Student: A tyrosine sits mid-site on this target, on a strand leading into a loop of proline, arginine and histidine. The target is a DUF1344 domain-containing protein from Sinorhizobium, possibly just one domain, and the design is a 64-residue minibinder.

Target: MSTFVKSTVLAVFIGFGAGAASAATVSGTIEHVYPRHHTIMLNDHLFRMSTRAFDSARMRRGEAVRVTYHWRHGHRWATEIRSV

Starting binder: SNLTDAEKEELLQALLKALARQLAETGRKRPSDEEKENIIKLAEEAGYDREKARKKLDEFFASQ

Predicted starting complex, target first:
């Protein structure tokens, strides 16, 4: 089981294409933070989140984090961000 | 912190590449007007001039 964690992206399962909620988890180092738009750049991808999640996470550039997200209107919407 | 002009250019390029990657992952080559505006807003927050960001964005995707 643990030997399959090589990939940091399991996002391919976006809910059978028809609206079932599915989430993916990635880990990486925060490359940039955009506070006014509650957005971060991580692994060359942008992740948007709610004001509450953004404020609670208190993220900084250079921090290693684990992000749980799902696709929302063509964007990666983060629902959980944890320090690693 | 205060970004230099060179650092602002690097951030804009990173934003453009992130958008391009997102499009490719969804089988698309051209961003919508909404997607363009979102990127321009992030660039502006980082201190990049909005008009210049729009021009750079349009140039980037015209060359793709």
């Amino acid at each position: 089981m643990s030997t399959f964690v090589k990939s940091t992206v399991l996002a391919v399962f976006i809910g059978f294409g028809a609206g079932a909620a599915s989430a993916a988890t990635v880990s990486g180092t925060i490359e940039h933070v955009y506070p006014r738009h509650h957005t971060i750049m991580l692994n060359d991808h942008l992740f948007r989140m709610s004001t509450r999640a953004f404020d609670s996470a208190r993220m900084r550039r250079g921090e290693a984090v684990r992000v749980t997200y799902h696709w929302r209107h063509g964007h990666r919407w983060a629902t959980e961000i944890r320090s690693v | 912190s205060n970004l230099t002009d060179a650092e602002k250019e690097e951030l804009l390029q990173a934003l453009l590449k992130a958008l391009a990657r997102q499009l490719a992952e969804t089988g698309r080559k051209r961003p919508s007007d909404e997607e363009k505006e979102n990127i321009i807003k992030l660039a502006e927050e980082a201190g990049y001039d909005r008009e210049k960001a729009r021009k750079k964005l349009d140039e980037f995707f015209a060359s793709q």

How do they meet?

Tutor: Every structure and binding effect here comes from computation, with no experiment behind it. That tyrosine, the target's Tyr34, touches Leu15 from the binder's first helix and Leu42 and Glu45 from its second. We compare each mutant with the template, meaning the best design so far.

Student: True or false: A46V binds less tightly than the starting design.

Tutor: False; it is predicted to bind far more tightly, and becomes the template. Ala46, on the binder's second helix, only grazes the target's His32, whereas valine rests against both His32 and Tyr34. Its branched side chain probably fills spare room beside those rings, outweighing the lost contact between binder Leu15 and target Met41.

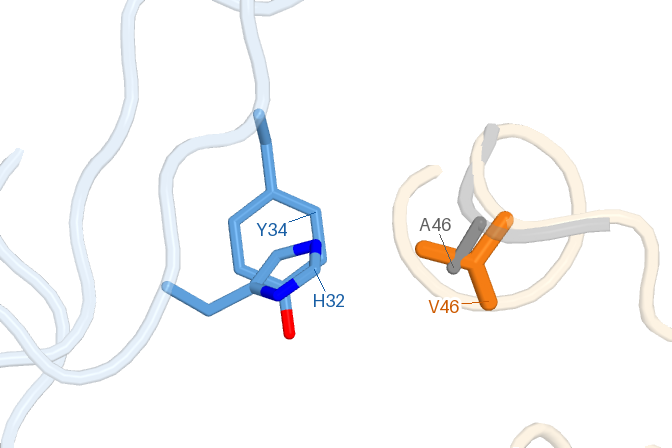
A46V with the target's His32 and Tyr34, showing the old side chain in gray, the new in orange and target residues in blue. Only one of the repeated predictions is pictured each time, with dashes for its possible hydrogen bonds; the text goes by what most predictions agree on, which may be fewer bonds.

Student: What is the expected effect of L42W?

Tutor: It is expected to diminish binding sharply. Leu42, on the second helix, nestles among the target's Tyr34, His37, Thr39 and Leu46. With tryptophan, no reliable binding arrangement emerges, perhaps because the big ring cannot fit where leucine does.

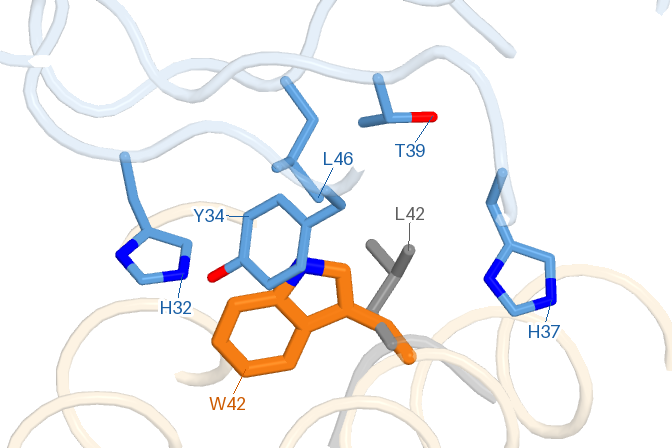
L42W on the template's pose, with target His32, Tyr34, His37, Thr39 and Leu46.

Student: Summarise the consequence of E35Q.

Tutor: Greatly reduced binding, by prediction. The mutation removes a negative charge from the second helix, but both glutamate and glutamine merely brush the target's Gly74. The contacts don't explain the drop.

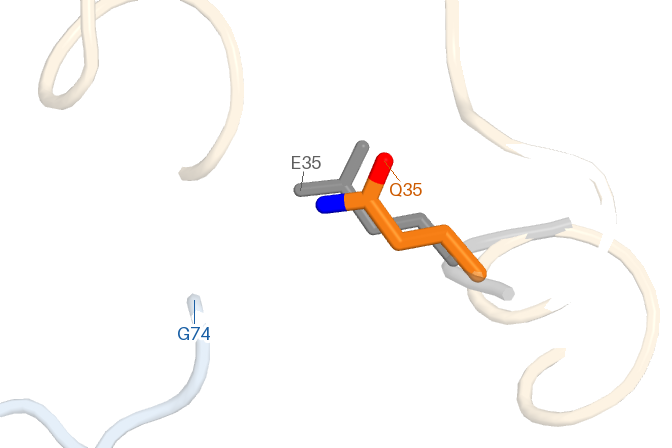
E35Q beside target Gly74.

Student: Does Q22N make it bind better?

Tutor: No, modelled binding is much worse. Gln22, on the first helix, lies against the target's Trp71 and hydrogen-bonds to the backbone of its Gly74. Asparagine keeps the amide but is a carbon shorter, so it may not reach. The binder's placement becomes uncertain.

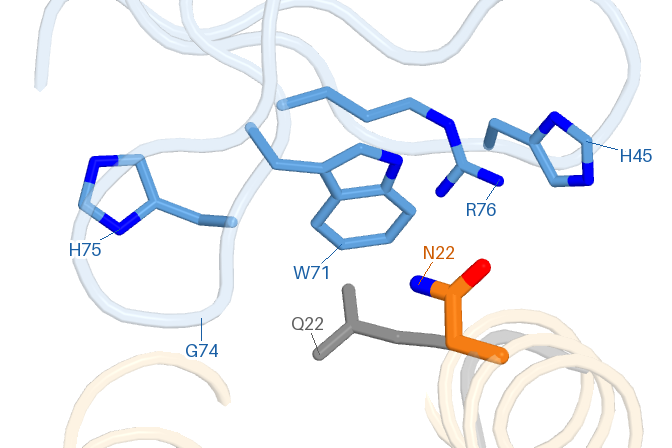
Q22N on the template's pose, with target Trp71, Gly74 and their neighbours.

Student: True or false: R21M+E25Y+E45R binds less tightly than the template.

Tutor: True, far less tightly in the prediction, with no dependable pose. On the template's first helix, Arg21 touches the target's Asp44 and His45, and Glu25 forms a salt bridge with its Arg76. On the second, Glu45 lies along the target's Tyr34, Pro35 and Arg36, hydrogen-bonding to Arg36's backbone and to His37. Losing both acids near target arginines could be costly, but we can't apportion the blame.

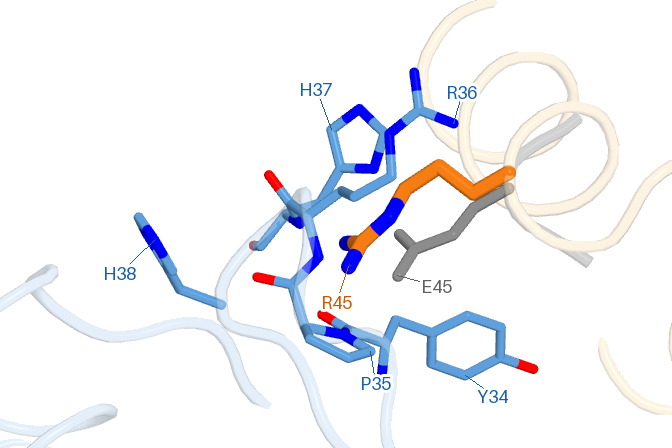
E45R on the template's pose, with the target stretch from Tyr34 to His38.

Student: What should we expect from E35M?

Tutor: Much weaker predicted binding. Methionine, like the binder's original glutamate, hardly meets the target's Gly74. Both replacements so far remove a charge, but the contacts again offer no explanation.

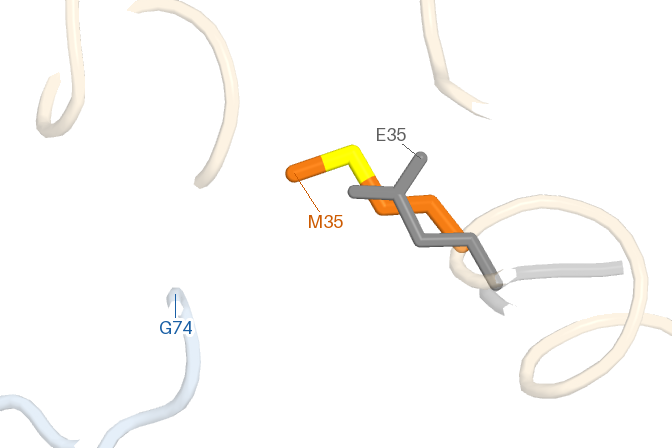
E35M beside target Gly74.

Student: Sum up E25I+K41Y+L42Q.

Tutor: Heavily reduced computed binding, with no convincing docking. Isoleucine cannot keep Glu25's salt bridge to target Arg76, tyrosine replaces the second-helix lysine that leans on target His37, and glutamine puts a polar group into Leu42's snug position. Any of them could contribute.

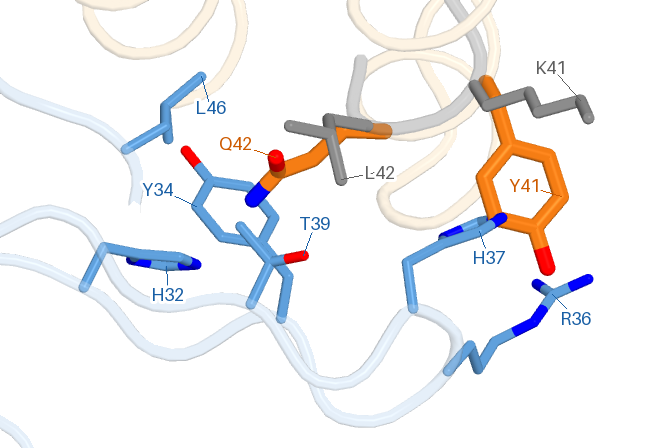
L42Q and K41Y on the template's pose, with target Tyr34, His37, Thr39, Leu46 and nearby residues.

Student: Does E45N improve binding?

Tutor: No, predicted binding falls steeply, and the pose is unresolved. Asparagine is neutral and shorter than the binder's glutamate, so it probably cannot reproduce the hydrogen bonds to the target's Arg36 and His37.

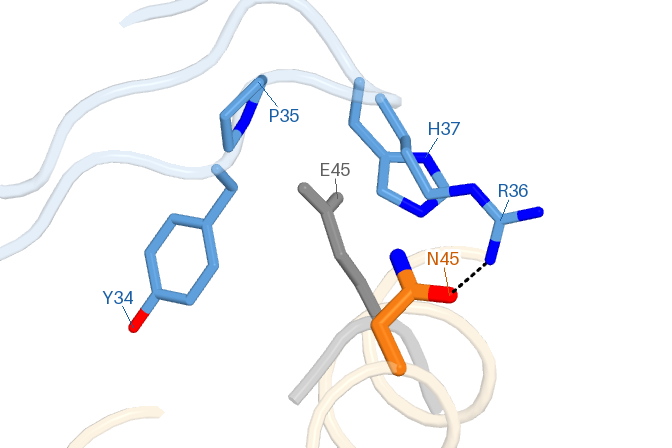
E45N with target Tyr34, Pro35, Arg36 and His37.

Student: True or false: A14R+E35Q+K41G binds less tightly than the template.

Tutor: False; it is predicted to bind far more tightly, and all these mutations enter the template. On the first helix, Ala14 scarcely reaches the target's Met41, while arginine forms salt bridges with the target's acidic Glu31 and Asp44. Binder Gln35 now hydrogen-bonds to the backbone of target Gly74. Gly41 gives up most of the lysine's contact with target His37, and binder Arg21 leaves target His45. The salt bridges are a tempting explanation, but A14R is not isolated. E35Q fares badly alone, so its effect seems to depend on context.

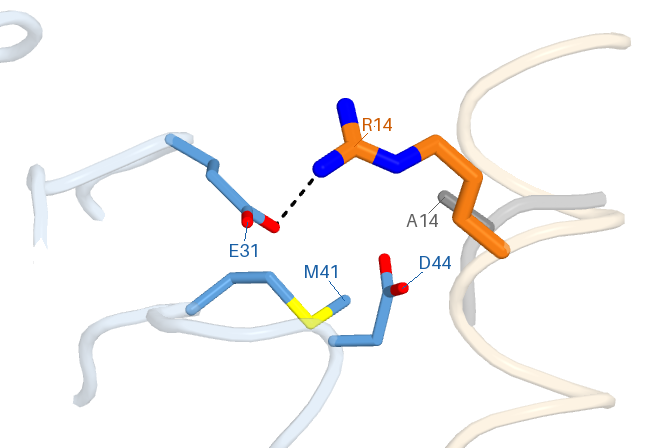
A14R with target Glu31, Met41 and Asp44.

Student: What effect is expected of R14H+L42W+E45L?

Tutor: It is expected to weaken binding severely, leaving no trustworthy pose. Histidine is shorter than Arg14 and mostly neutral, a poor partner for the target's acids. Leucine's side chain cannot make Glu45's hydrogen bonds, which now include target His37's backbone. L42W already fares badly alone, so the others' share is unclear.

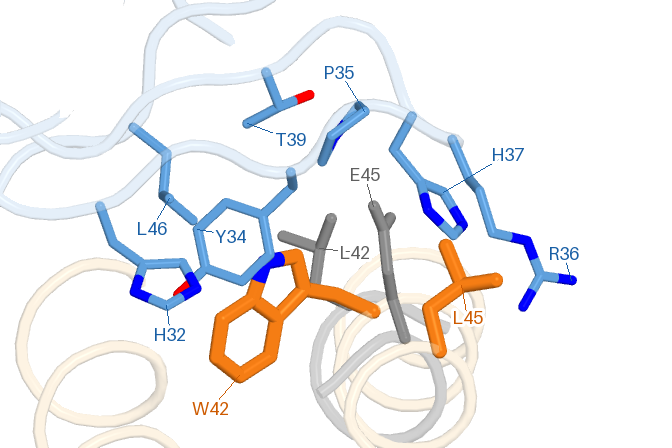
E45L and L42W on the template's pose, with the target's Tyr34 to His37 stretch, His32, Thr39 and Leu46.

Student: Summarise what S32T does.

Tutor: Essentially unaltered binding is predicted, so the template stays. In this binder loop, neither serine nor threonine keeps steady contact with the target. Binder Arg21 regains target His45, to no evident benefit.

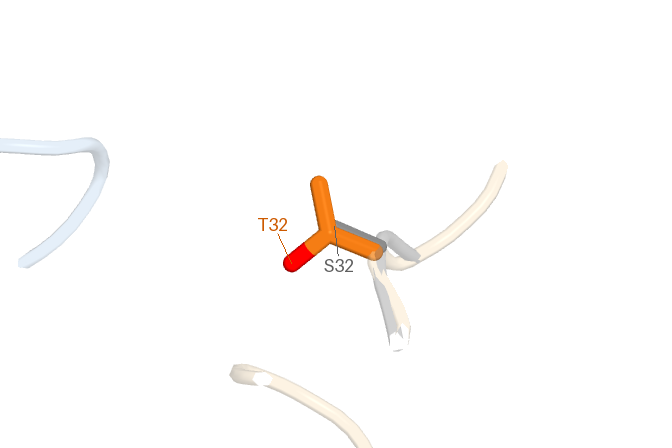
S32T, with no target residue near enough to draw.

Student: Is R21F+E25D+E45K a better binder?

Tutor: No, it is modelled as far weaker, and its position is in doubt. Phenylalanine removes Arg21's positive charge beside target Asp44. Aspartate shortens Glu25, which now touches target Trp71 as well as pairing with Arg76. Lysine reverses Glu45's charge next to target Arg36. All are plausible costs that we cannot separate.

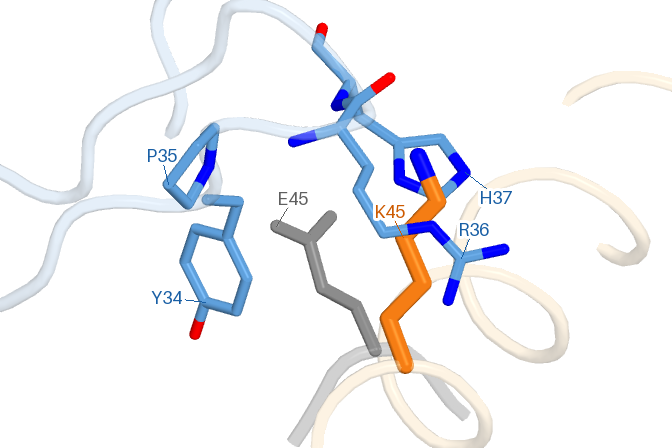
E45K on the template's pose, with target Tyr34, Pro35, Arg36 and His37.

Student: True or false: E45Q binds less tightly than the template.

Tutor: True, much less tightly by prediction, with no settled pose. Glutamine has the reach of the binder's glutamate but swaps a charged oxygen for a hydrogen-bond donor. That suggests the target's Arg36 and His37 loop wants the carboxylate itself.

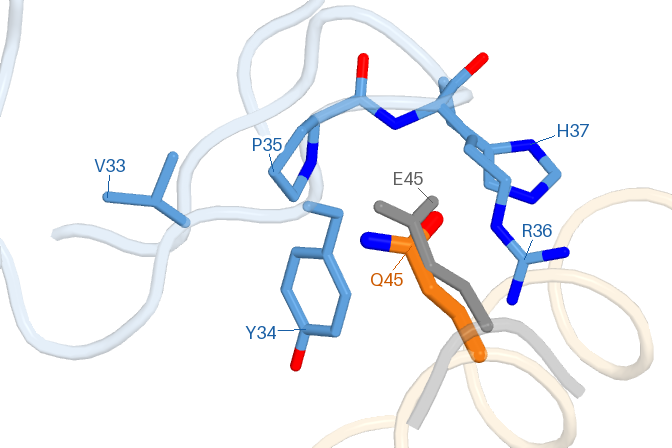
E45Q with the target stretch from Val33 to His37.

Student: And the expected effect of E45D?

Tutor: It is expected to diminish binding, though less drastically. Aspartate still touches the target's Arg36 and His37, and forms a salt bridge with Arg36, but loses glutamate's hydrogen bonds and its contact with target Tyr34 and Pro35. Binder Leu15 and Arg21 regain target Met41 and His45 respectively, without making up the loss. Charge apparently preserves a pose, while length improves the fit.

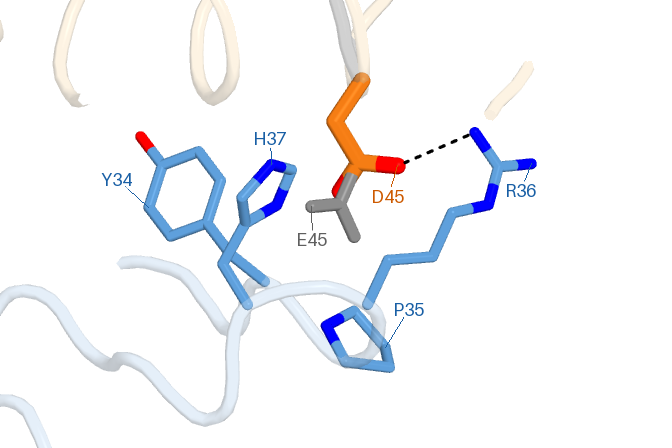
E45D in the mutant's pose, with target Tyr34, Pro35, Arg36 and His37.

Student: Give me the consequence of G41L.

Tutor: Reduced binding, as computed. Leucine presses on the target's His37, which glycine only skims, and binder Arg21 returns to target His45. But binder Glu45 loses its hydrogen bond to His37's backbone. Added bulk here may disturb a more valuable interaction nearby.

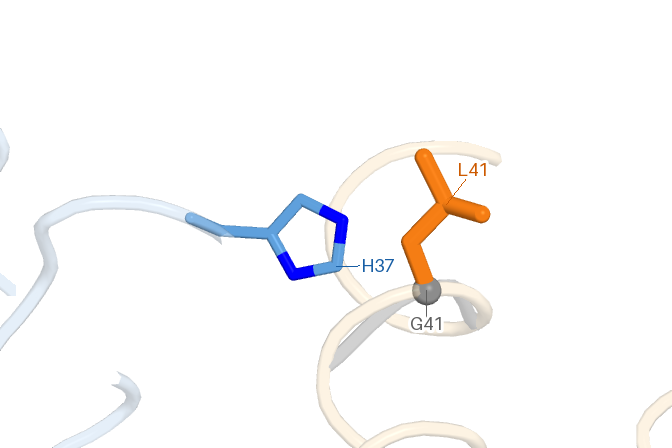
G41L beside target His37.

Student: Does E45Y raise binding?

Tutor: No, predicted binding drops a long way, and no clear pose remains. Tyrosine offers a hydroxyl, but its bulky neutral ring is probably a poor substitute for the binder's carboxylate against the target's Arg36 and His37.

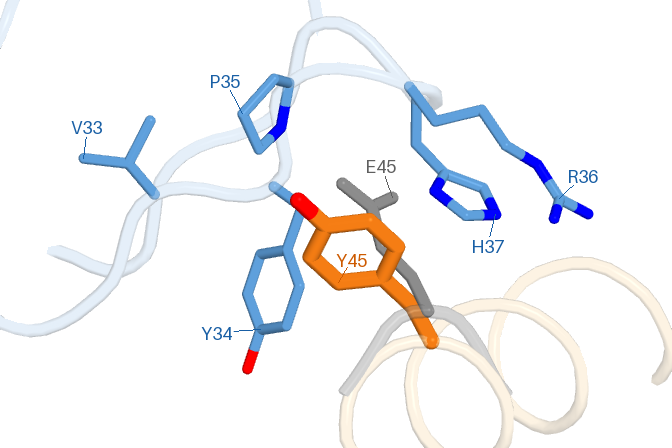
E45Y with the target stretch from Val33 to His37.

Student: True or false: E25L binds less tightly than the template.

Tutor: True; it is predicted to bind far less tightly. Binder Glu25 rests on target Trp71 and pairs with Arg76. With leucine, the binder adopts another pose, and the new side chain meets the target's Ala18 instead. The salt bridge may help hold the binder in register.

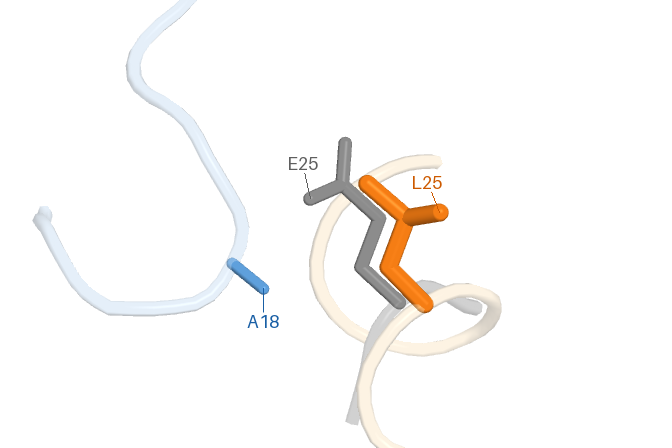
E25L in the mutant's pose, with target Ala18.

Student: What is N38W expected to do?

Tutor: It is expected to enhance binding, and joins the template. Asn38, on the second helix, makes only glancing contact with the target's His37 and Arg48. Tryptophan spreads over those and the target's Thr39, Leu46 and His75, hydrogen-bonding to Thr39. Its broad ring seems to cover surface that asparagine leaves open. Elsewhere, binder Leu15 regains target Met41, binder Arg21 hydrogen-bonds to target Asp44's backbone, and binder Gln22 to target His75.

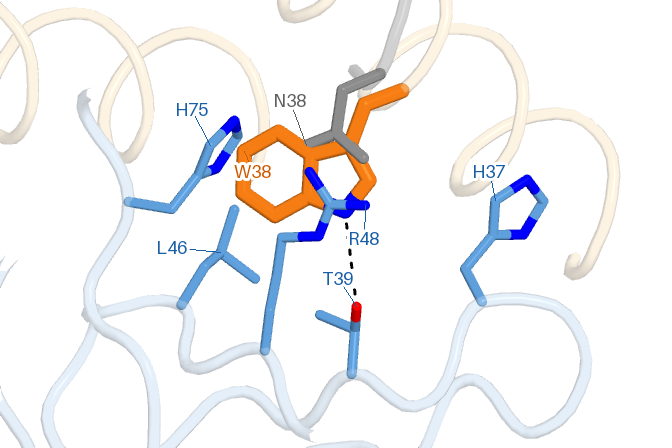
N38W with target His37, Thr39, Leu46, Arg48 and His75.

Student: Which design is best overall?

Tutor: The one carrying A14R+E35Q+N38W+K41G+A46V. It has a confidently modelled interface and is predicted to bind far better than the start.

Final binder: SNLTDAEKEELLQRLLKALARQLAETGRKRPSDEQKEWIIGLAEEVGYDREKARKKLDEFFASQ

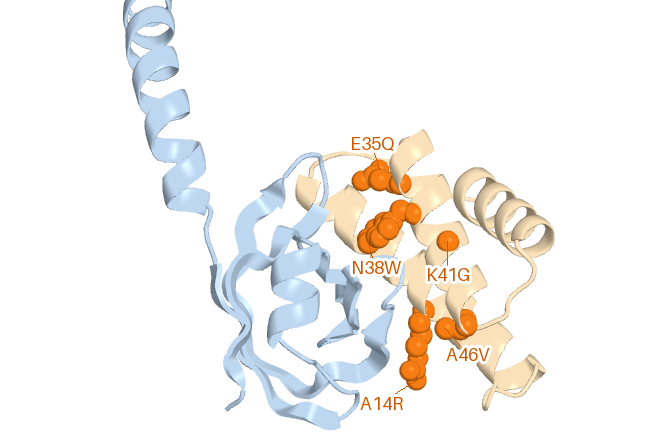
The final complex, with the target pale blue, the binder pale orange and the changed side chains as orange spheres.

Student: So what does this target want from a binder?

Tutor: The predictions favor nonpolar side chains sized to their places. On the binder, that means valine at 46 against target His32 and Tyr34, leucine at 42 among target Tyr34, His37, Thr39 and Leu46, and tryptophan at 38 reaching toward target Arg48 and His75. The binder's Leu11, Leu15 and Ala18 add to this packing, though none is varied here.

Around that, they favor polar side chains with enough reach: binder Glu45 at the target's Arg36 and His37 loop, Glu25 paired with target Arg76, and Gln22 reaching target Gly74's backbone. Binder Arg14, Gln35 and Gly41 are favored as a set, with individual roles less certain. In the final complex, Arg14 lies against target Met41 and no longer shows its salt bridges.

They argue against tryptophan at binder position 42, leucine in place of Gly41, shortening Gln22, and losing the acid at 25. Most consistently, they favor keeping the binder's Glu45, since even aspartate and glutamine fall short.